The target is an SCP domain-containing protein from Alphaproteobacteria.

Target sequence: MKICTLIFALLAVSPSAYASDMAGELLAVHNAERSQVGAPALSWNDDLARDAQTWADHLATRGTFEHSTTGDGENLWMGSGGAFTPTQMAQAWADEKAKFKYGAFPDLSTDGNWANVGHYTQMIWNTTTDVGCAKATGRGWDILVCRYRAPGNVYGQKPY

Starting binder sequence: MKYTKEEYKKLLKEAEDLFKEVQKNVDSPEYEEQFKLIEEYREDLRKIAKEQGFPPFMMKYYNR

Co-folded model of the target and the binder:
Amino acid sequence: MKICTLIFALLAVSPSAYASDMAGELLAVHNAERSQVGAPALSWNDDLARDAQTWADHLATRGTFEHSTTGDGENLWMGSGGAFTPTQMAQAWADEKAKFKYGAFPDLSTDGNWANVGHYTQMIWNTTTDVGCAKATGRGWDILVCRYRAPGNVYGQKPY
Amino acid sequence: MKYTKEEYKKLLKEAEDLFKEVQKNVDSPEYEEQFKLIEEYREDLRKIAKEQGFPPFMMKYYNR
Repeated sequence: MKICTLIFALLAVSPSAYASDMAGELLAVHNAERSQVGAPALSWNDDLARDAQTWADHLATRGTFEHSTTGDGENLWMGSGGAFTPTQMAQAWADEKAKFKYGAFPDLSTDGNWANVGHYTQMIWNTTTDVGCAKATGRGWDILVCRYRAPGNVYGQKPY
Repeated sequence: MKYTKEEYKKLLKEAEDLFKEVQKNVDSPEYEEQFKLIEEYREDLRKIAKEQGFPPFMMKYYNR
């Protein structure tokens, strides 16, 4: 009967709810950090998330961890499968703020190495308006890819 | 065996360095065997972390 197939809505959990939960968690971490520096909140971008999923799946399948060649900004995270929430993954990027000093890229780190703060500075980059992220699991790893538009960490520019 | 926090951090760094070196060979015939060494090391770290309450292994990559 047609009615039986329409009862999927009675299930306690749907895929849409889980996808919304991760996007909500990641936006919350980003926008909390952005509010601290007066940067406008990011909007979620489904095209960026879809592209991020393709890259995350690629990395998970190969067991590698490397940036793509896209023109978008990109933050990467990898860890033991099942051990971390999306909030914890993004917080690991945000925690780099402990080494951050305000200035023009690449002069943004108290230790002289921008790579040690570059995930954080992308998160708070004021001219970035959009983020989209995806997670993949493979070979015992969880991998998170976030893409940003416009890209941050632009030589000679200040993050806010 | 019981590890200090400092010894555990050193083990995490060694695991990260091993992963970075192995992935340079992702297209070589040796890659899958080398990757198994990472899997074994990660499993050892997981047991230590679980037994001693240390943070699980994770790593980050540069933006761009």

All structures and outcomes here are a model's predictions, plausible but unverified by measurement.

## Variant 1

Problem: The binder gets leucine in place of Phe19, alanine in place of Val26 and tryptophan in place of Phe35. The originals rest on the target's Arg62–Phe65 stretch, with Phe19 also reaching target Met78 and Trp141, and Phe35 target Arg139. Any predicted binding penalty?

Solution: Yes, a large one, so the starting design remains the incumbent. Trp35 adds target Trp141, but Leu19 keeps only Met78 and Ala26 hardly reaches the target. The smaller side chains probably leave this patch underfilled.

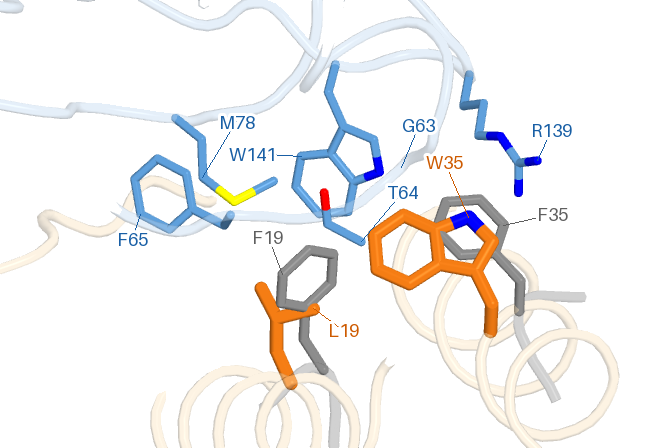
Leucine in place of Phe19 and tryptophan in place of Phe35 near target Phe65, Met78 and Trp141, with old side chains gray, new ones orange and target residues blue. Only one of the repeated predictions is pictured each time, with dashes for its possible hydrogen bonds; the description keeps to bonds found in a majority of the models.

## Variant 2

Problem: Leucine goes in place of Val26 and of Arg42, and tyrosine in place of Lys60. Val26 touches target Arg62 and Thr64, Arg42 hydrogen-bonds to the backbone of target Arg139 and Gly140, and Lys60 pairs with target Glu96. Is association predicted to weaken or strengthen?

Solution: It weakens greatly. No reliable pose emerges, so contacts cannot explain why.

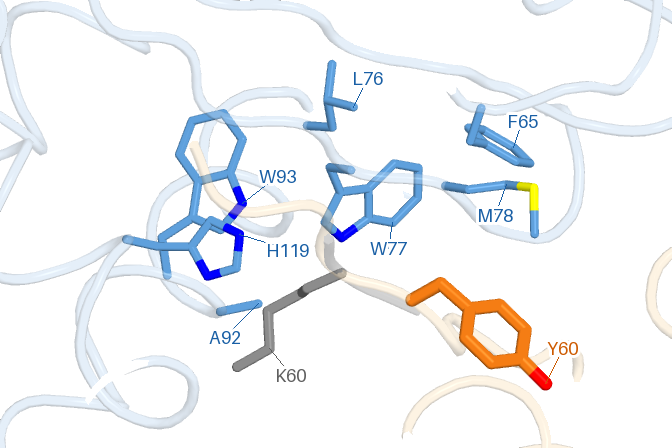
Tyrosine in place of Lys60, with target Ala92, Trp93 and His119.

## Variant 3

Problem: Binder Tyr31 hydrogen-bonds to the backbone of target Arg62 and Gly63, while Phe35 touches target Gly63 and Arg139, and Tyr62 target Ala115. Does phenylalanine in place of both tyrosines, with leucine in place of Phe35, give better predicted affinity than the incumbent's?

Solution: No, far poorer, and the placement is uncertain. Phenylalanine lacks the hydroxyl Tyr31 bonds through, which may contribute.

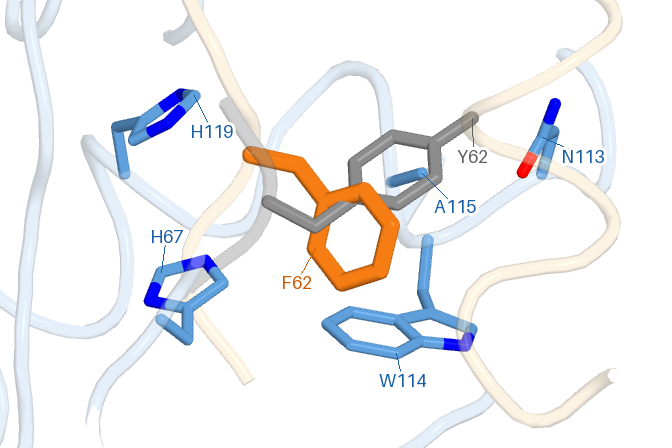
Phenylalanine in place of Tyr62, with target Trp114, Ala115 and His119.

## Variant 4

Problem: Binder Asp27 forms a salt bridge with target Arg62, while Asn63 and Arg64 hydrogen-bond to target His67 and Gly152 respectively. Is predicted binding preserved with leucine in place of all three?

Solution: No, it falls sharply, with no trustworthy pose. Greasy side chains may suit these polar sites poorly.

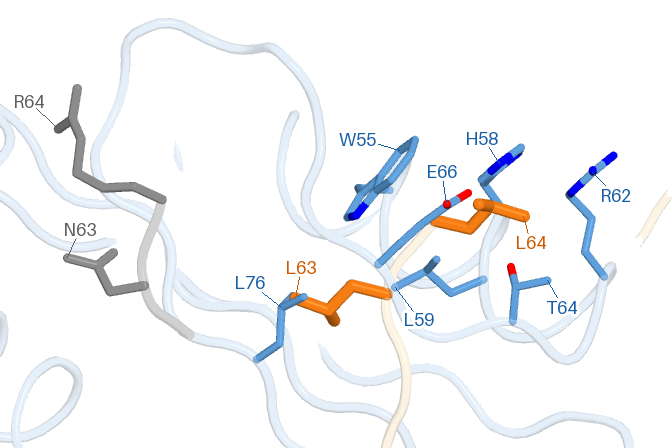
Leucine in place of Asn63 and Arg64, overlaid on the earlier pose, with target Arg62, Thr64 and Glu66.

## Variant 5

Problem: Binder Pro56 lies against target Ala83 and Phe84, Met58 against target Trp77, Phe84 and Ala92, and Lys60 beside target Glu96. Is the binder improved by glycine in place of Pro56, leucine in place of Met58 and glutamate in place of Lys60?

Solution: It appears not; predicted binding worsens greatly, and the model cannot place the binder reliably. Glycine may loosen the loop, and glutamate could repel target Glu96.

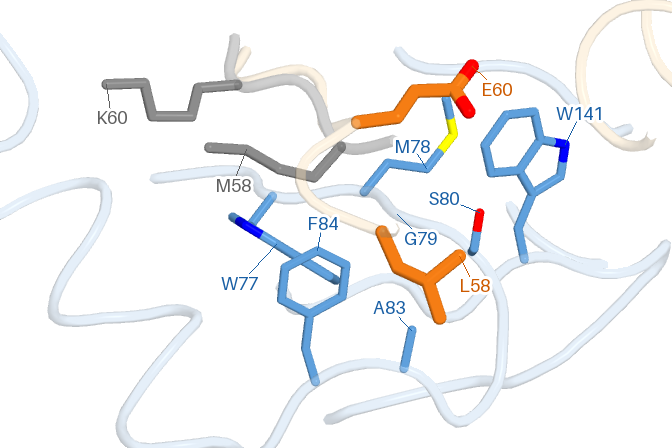
Glutamate in place of Lys60 and leucine in place of Met58, overlaid on the earlier pose, with target Trp77 and Phe84.

## Variant 6

Problem: Binder Phe57 touches target Trp141, Met59 target Phe65 and Met78, and Tyr61 target Phe65, His67 and Leu76. Briefly, what is the expected effect of leucine in place of Phe57 and Met59, with phenylalanine in place of Tyr61?

Solution: Binding is expected to diminish greatly. Backbone hydrogen bonds survive, but Leu59 trades target Phe65 for Trp141, and binder Phe19 loses target Gly63, Thr64 and Trp141. Disturbed hydrophobic packing is a plausible cause.

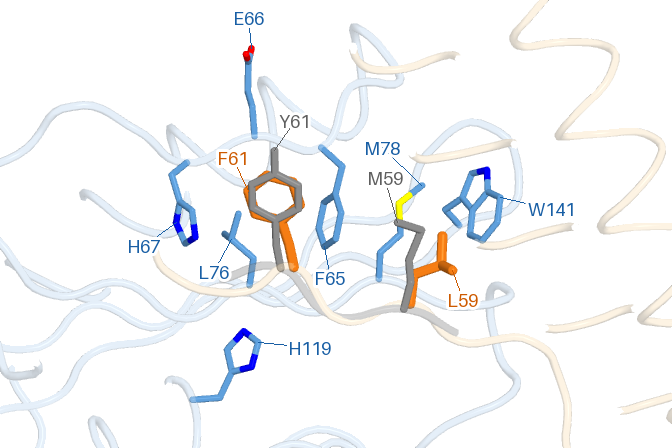
Phenylalanine in place of Tyr61 and leucine in place of Met59, with target Phe65, Met78 and Trp141.

## Variant 7

Problem: Binder Arg42 lies on target Gly140 and Trp141, while Met59 and Tyr61 share target Phe65. Any predicted penalty from histidine in place of Arg42, phenylalanine in place of Met59 and proline in place of Tyr61?

Solution: Yes, a penalty. His42 hydrogen-bonds to target Ser80 and Phe59 keeps methionine's contacts, but Pro61 merely grazes target His119. Losing tyrosine's broad ring is the likeliest cost.

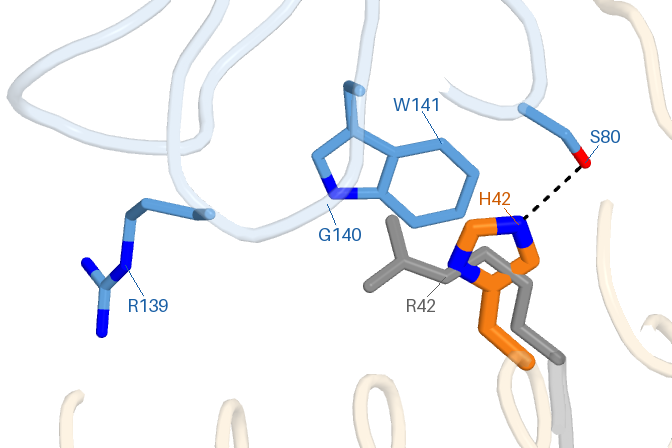
Histidine in place of Arg42, with target Ser80, Gly140 and Trp141.

## Variant 8

Problem: Histidine again goes in place of Arg42, with lysine in place of Arg46 and glutamine in place of Met58. Arg42 bonds to the target backbone, Arg46 has no lasting partner, and Met58 covers target Trp77, Phe84 and Ala92. Is association predicted to weaken or strengthen?

Solution: It strengthens, and this variant becomes the incumbent. His42 hydrogen-bonds to target Ser80, which Lys46 brushes, and Gln58 hydrogen-bonds to target Trp77 while still touching Phe84. Adding polar bonds while retaining aromatic contact may explain the shared gain.

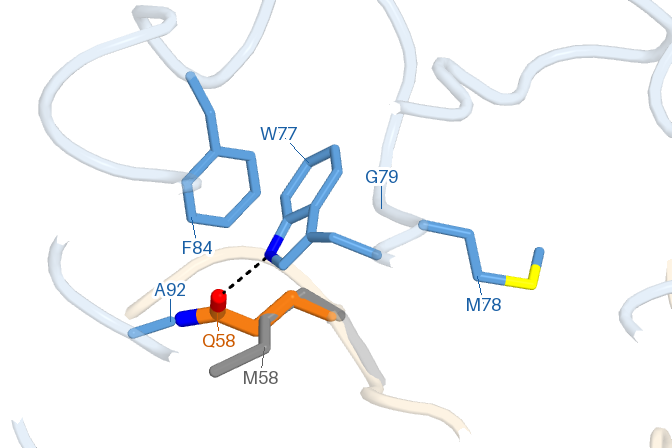
Glutamine in place of Met58, with target Trp77, Phe84 and Ala92.

## Variant 9

Problem: Binder Gln23 hydrogen-bonds to the backbone of target Phe65, Glu32 pairs with target Arg139, and Lys60 with target Glu96. Do valine in place of Gln23 and Lys60, and lysine in place of Glu32, give better predicted affinity?

Solution: No, much poorer. All those bonds vanish, although Val60 rests on target Trp93 and His119. Lys32 finds no stable partner, perhaps repelled by target Arg139.

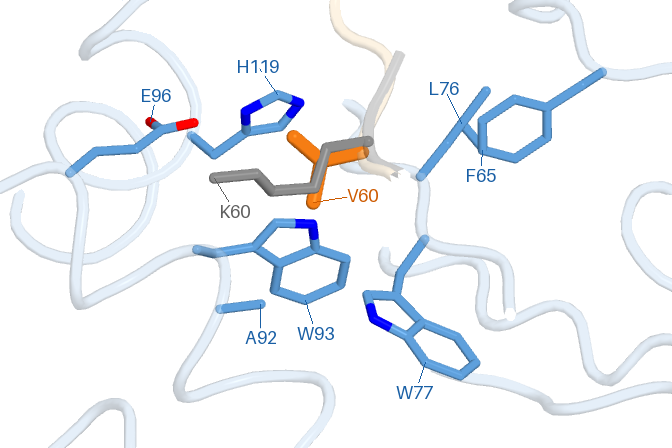
Valine in place of Lys60, with target Trp93, Glu96 and His119.

## Variant 10

Problem: Binder Asp27 and Tyr31 both hold target Arg62, and Lys60 lies along target Ala92 and Trp93. Is predicted binding preserved with tryptophan in place of Asp27, phenylalanine in place of Tyr31 and histidine in place of Lys60?

Solution: No, it drops steeply, leaving no dependable pose. Removing the polar groups that hold target Arg62 is one possible reason.

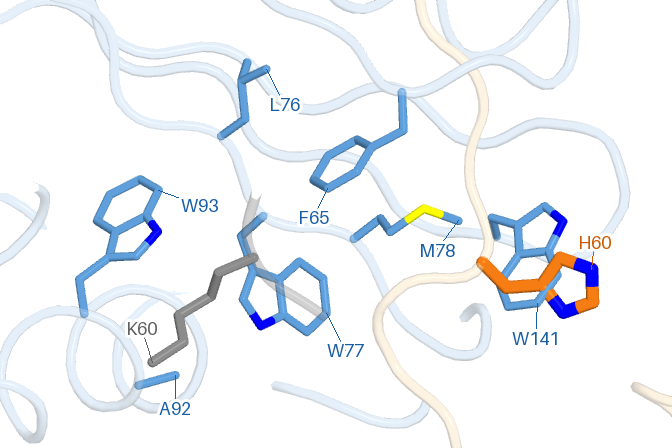
Histidine in place of Lys60, overlaid on the earlier pose, with target Trp77, Ala92 and Trp93.

## Variant 11

Problem: Binder Gln23 bonds to target Phe65, Phe57 leans on target Trp141, and Lys60 pairs with target Glu96. Is the binder improved by phenylalanine in place of Gln23 and proline in place of Phe57 and Lys60?

Solution: Apparently not; predicted binding is far worse. Phe23 loses the hydrogen bond and settles on target Thr64, Phe65 and Met78, seemingly displacing binder Phe19. The prolines also give up target Trp141 and Glu96.

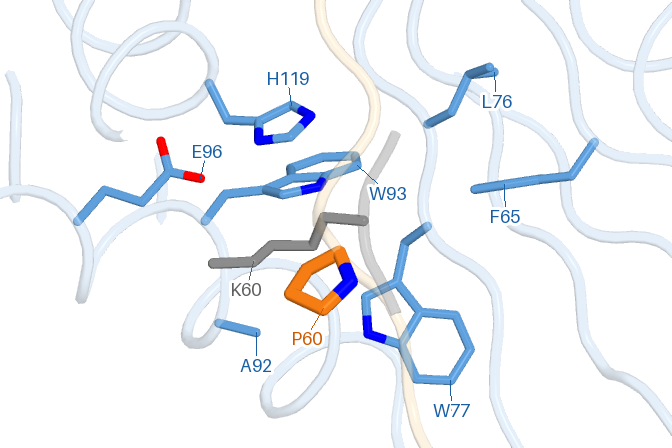
Proline in place of Lys60, with target Trp77, Ala92 and Glu96.

## Variant 12

Problem: Binder Val26 touches target Arg62 and Thr64, while His42 bonds to target Ser80 and Gln58 to target Trp77. In short, what should lysine in place of Val26, proline in place of His42 and glutamate in place of Gln58 do?

Solution: They are expected to diminish binding. Lys26 gains a salt bridge with target Glu66 and Glu58 keeps glutamine's contacts, but Pro42 loses target Ser80. Proline may also strain the binder's second helix.

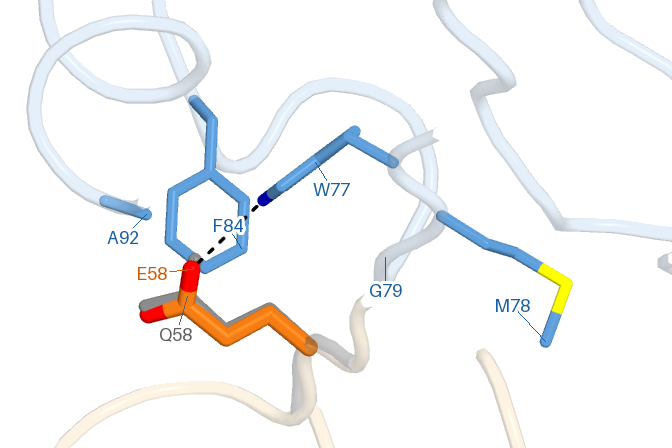
Glutamate in place of Gln58, with target Trp77 and Phe84.

## Variant 13

Problem: In the binder's strand, Gln58 bonds to target Trp77, Met59 touches target Phe65 and Met78, and Lys60 pairs with target Glu96. Any predicted penalty from arginine in place of Gln58, phenylalanine in place of Met59 and glutamine in place of Lys60?

Solution: None to speak of, and no bonus either; the incumbent stays. Arg58 packs without the hydrogen bond, Phe59 keeps methionine's contacts, and Gln60 disengages. Binder Tyr61 loses target Phe65 while Tyr62 gains it, perhaps compensating. The Lys60 salt bridge seems dispensable here.

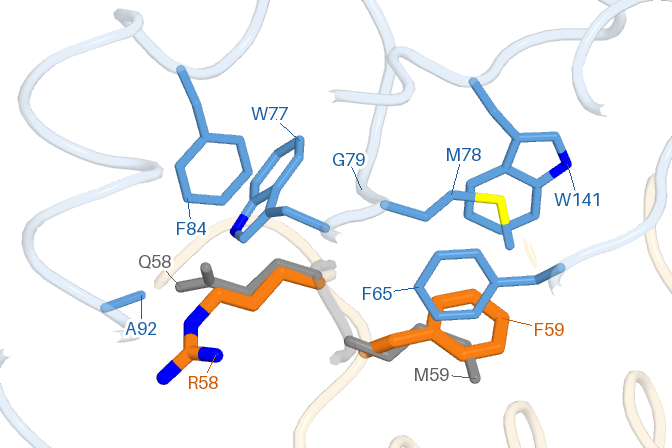
Arginine in place of Gln58 and phenylalanine in place of Met59, with target Phe65, Trp77 and Phe84.

## Variant 14

Problem: Lysine goes in place of Val26, methionine in place of Phe35 and glycine in place of Tyr62. Val26 touches target Arg62 and Thr64, Phe35 target Gly63, Arg139 and Trp141, and Tyr62 target Ala115, Asn116 and His119. Is association predicted to weaken or strengthen?

Solution: It strengthens, making this the new incumbent. Lys26 reaches target Glu66, and the backbones of Lys26 and Gly62 hydrogen-bond to target Arg62 and His67 respectively. Met35 keeps only target Gly63, while binder Glu39 now pairs with target Arg139. Shedding bulky rings may let these polar contacts form, though no mutation is tested alone.

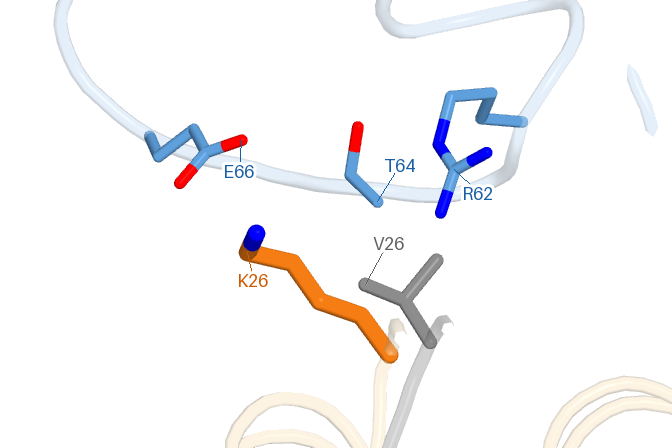
Lysine in place of Val26, with target Arg62, Thr64 and Glu66.

## Variant 15

Problem: Binder Gln23 and Tyr31 hydrogen-bond to the backbone around target Gly63, and Phe57 touches target Trp141. Do asparagine in place of Gln23, phenylalanine in place of Tyr31 and tyrosine in place of Phe57 give better predicted affinity?

Solution: No, poorer. Asn23 keeps its bonds, but Phe31 cannot, Tyr57 leaves target Trp141, and binder Asp27 loses target Arg62. A looser grip on the target's Arg62 region probably contributes.

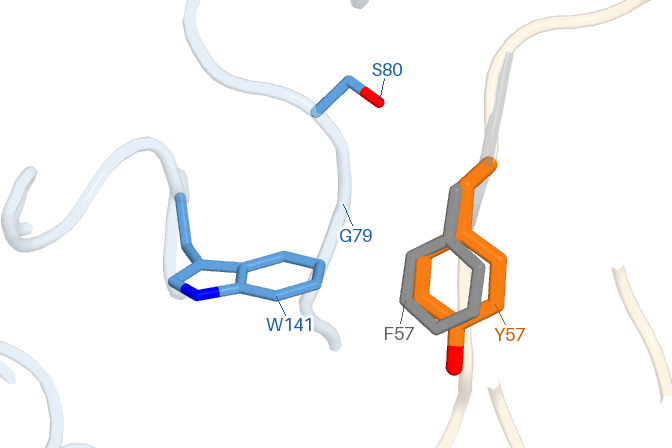
Tyrosine in place of Phe57, with target Ser80 and Trp141.

## Variant 16

Problem: Binder Glu39 pairs with target Arg139, Gly62 bonds to target His67, and Asn63 touches target Trp114. Is predicted binding preserved with aspartate in place of Glu39 and Gly62, and tyrosine in place of Asn63?

Solution: No, it is reduced. Asp39 keeps the salt bridge and Tyr63 adds target Gly118 and His119, but Asp62 loses its hydrogen bond, perhaps because that bond benefits from glycine's flexibility.

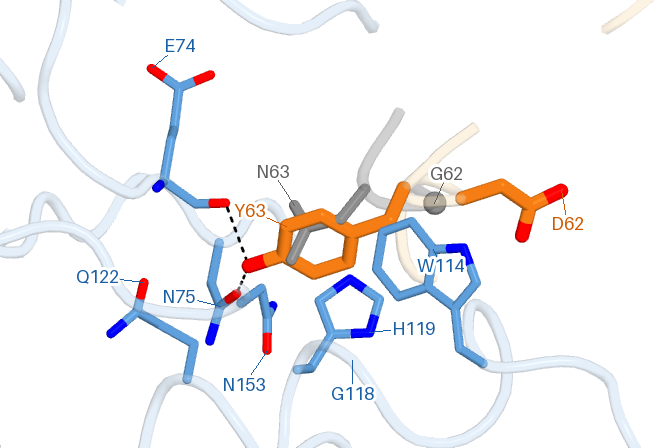
Tyrosine in place of Asn63 and aspartate in place of Gly62, with target Trp114, Gly118 and His119.

## What the predictions favor

The best design is variant 14, which retains the mutations of variant 8 and is predicted to bind far better than the start, with a confidently modelled interface.

Final sequence: MKYTKEEYKKLLKEAEDLFKEVQKNKDSPEYEEQMKLIEEYHEDLKKIAKEQGFPPFQMKYGNR

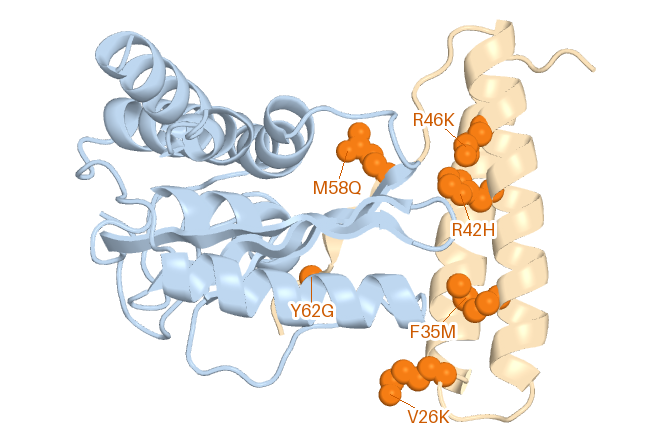
The final complex, with the target pale blue, the binder pale orange and mutated side chains as orange spheres.

Because mutations come in groups, these preferences are inferences. The predictions favor a binder strand paired with the backbone of target Leu76 and Met78, and large hydrophobic side chains, binder Phe19, Phe57, Met59 and Tyr61, covering target Phe65, Met78 and Trp141.

Around that core, they favor polar partners: binder Gln23, Asp27 and Tyr31 for the target's Arg62–Phe65 stretch, acidic residues at 32 and 39 for target Arg139, His42 for target Ser80, and Gln58 for target Trp77. Binder Lys26, Met35, Lys46 and Gly62 also belong to the favored combinations.

They disfavor combinations that shrink or crowd Phe19, remove the Tyr31 hydroxyl, make position 27 hydrophobic, put positive charge at 32, or introduce proline at 42, 57, 60 or 61.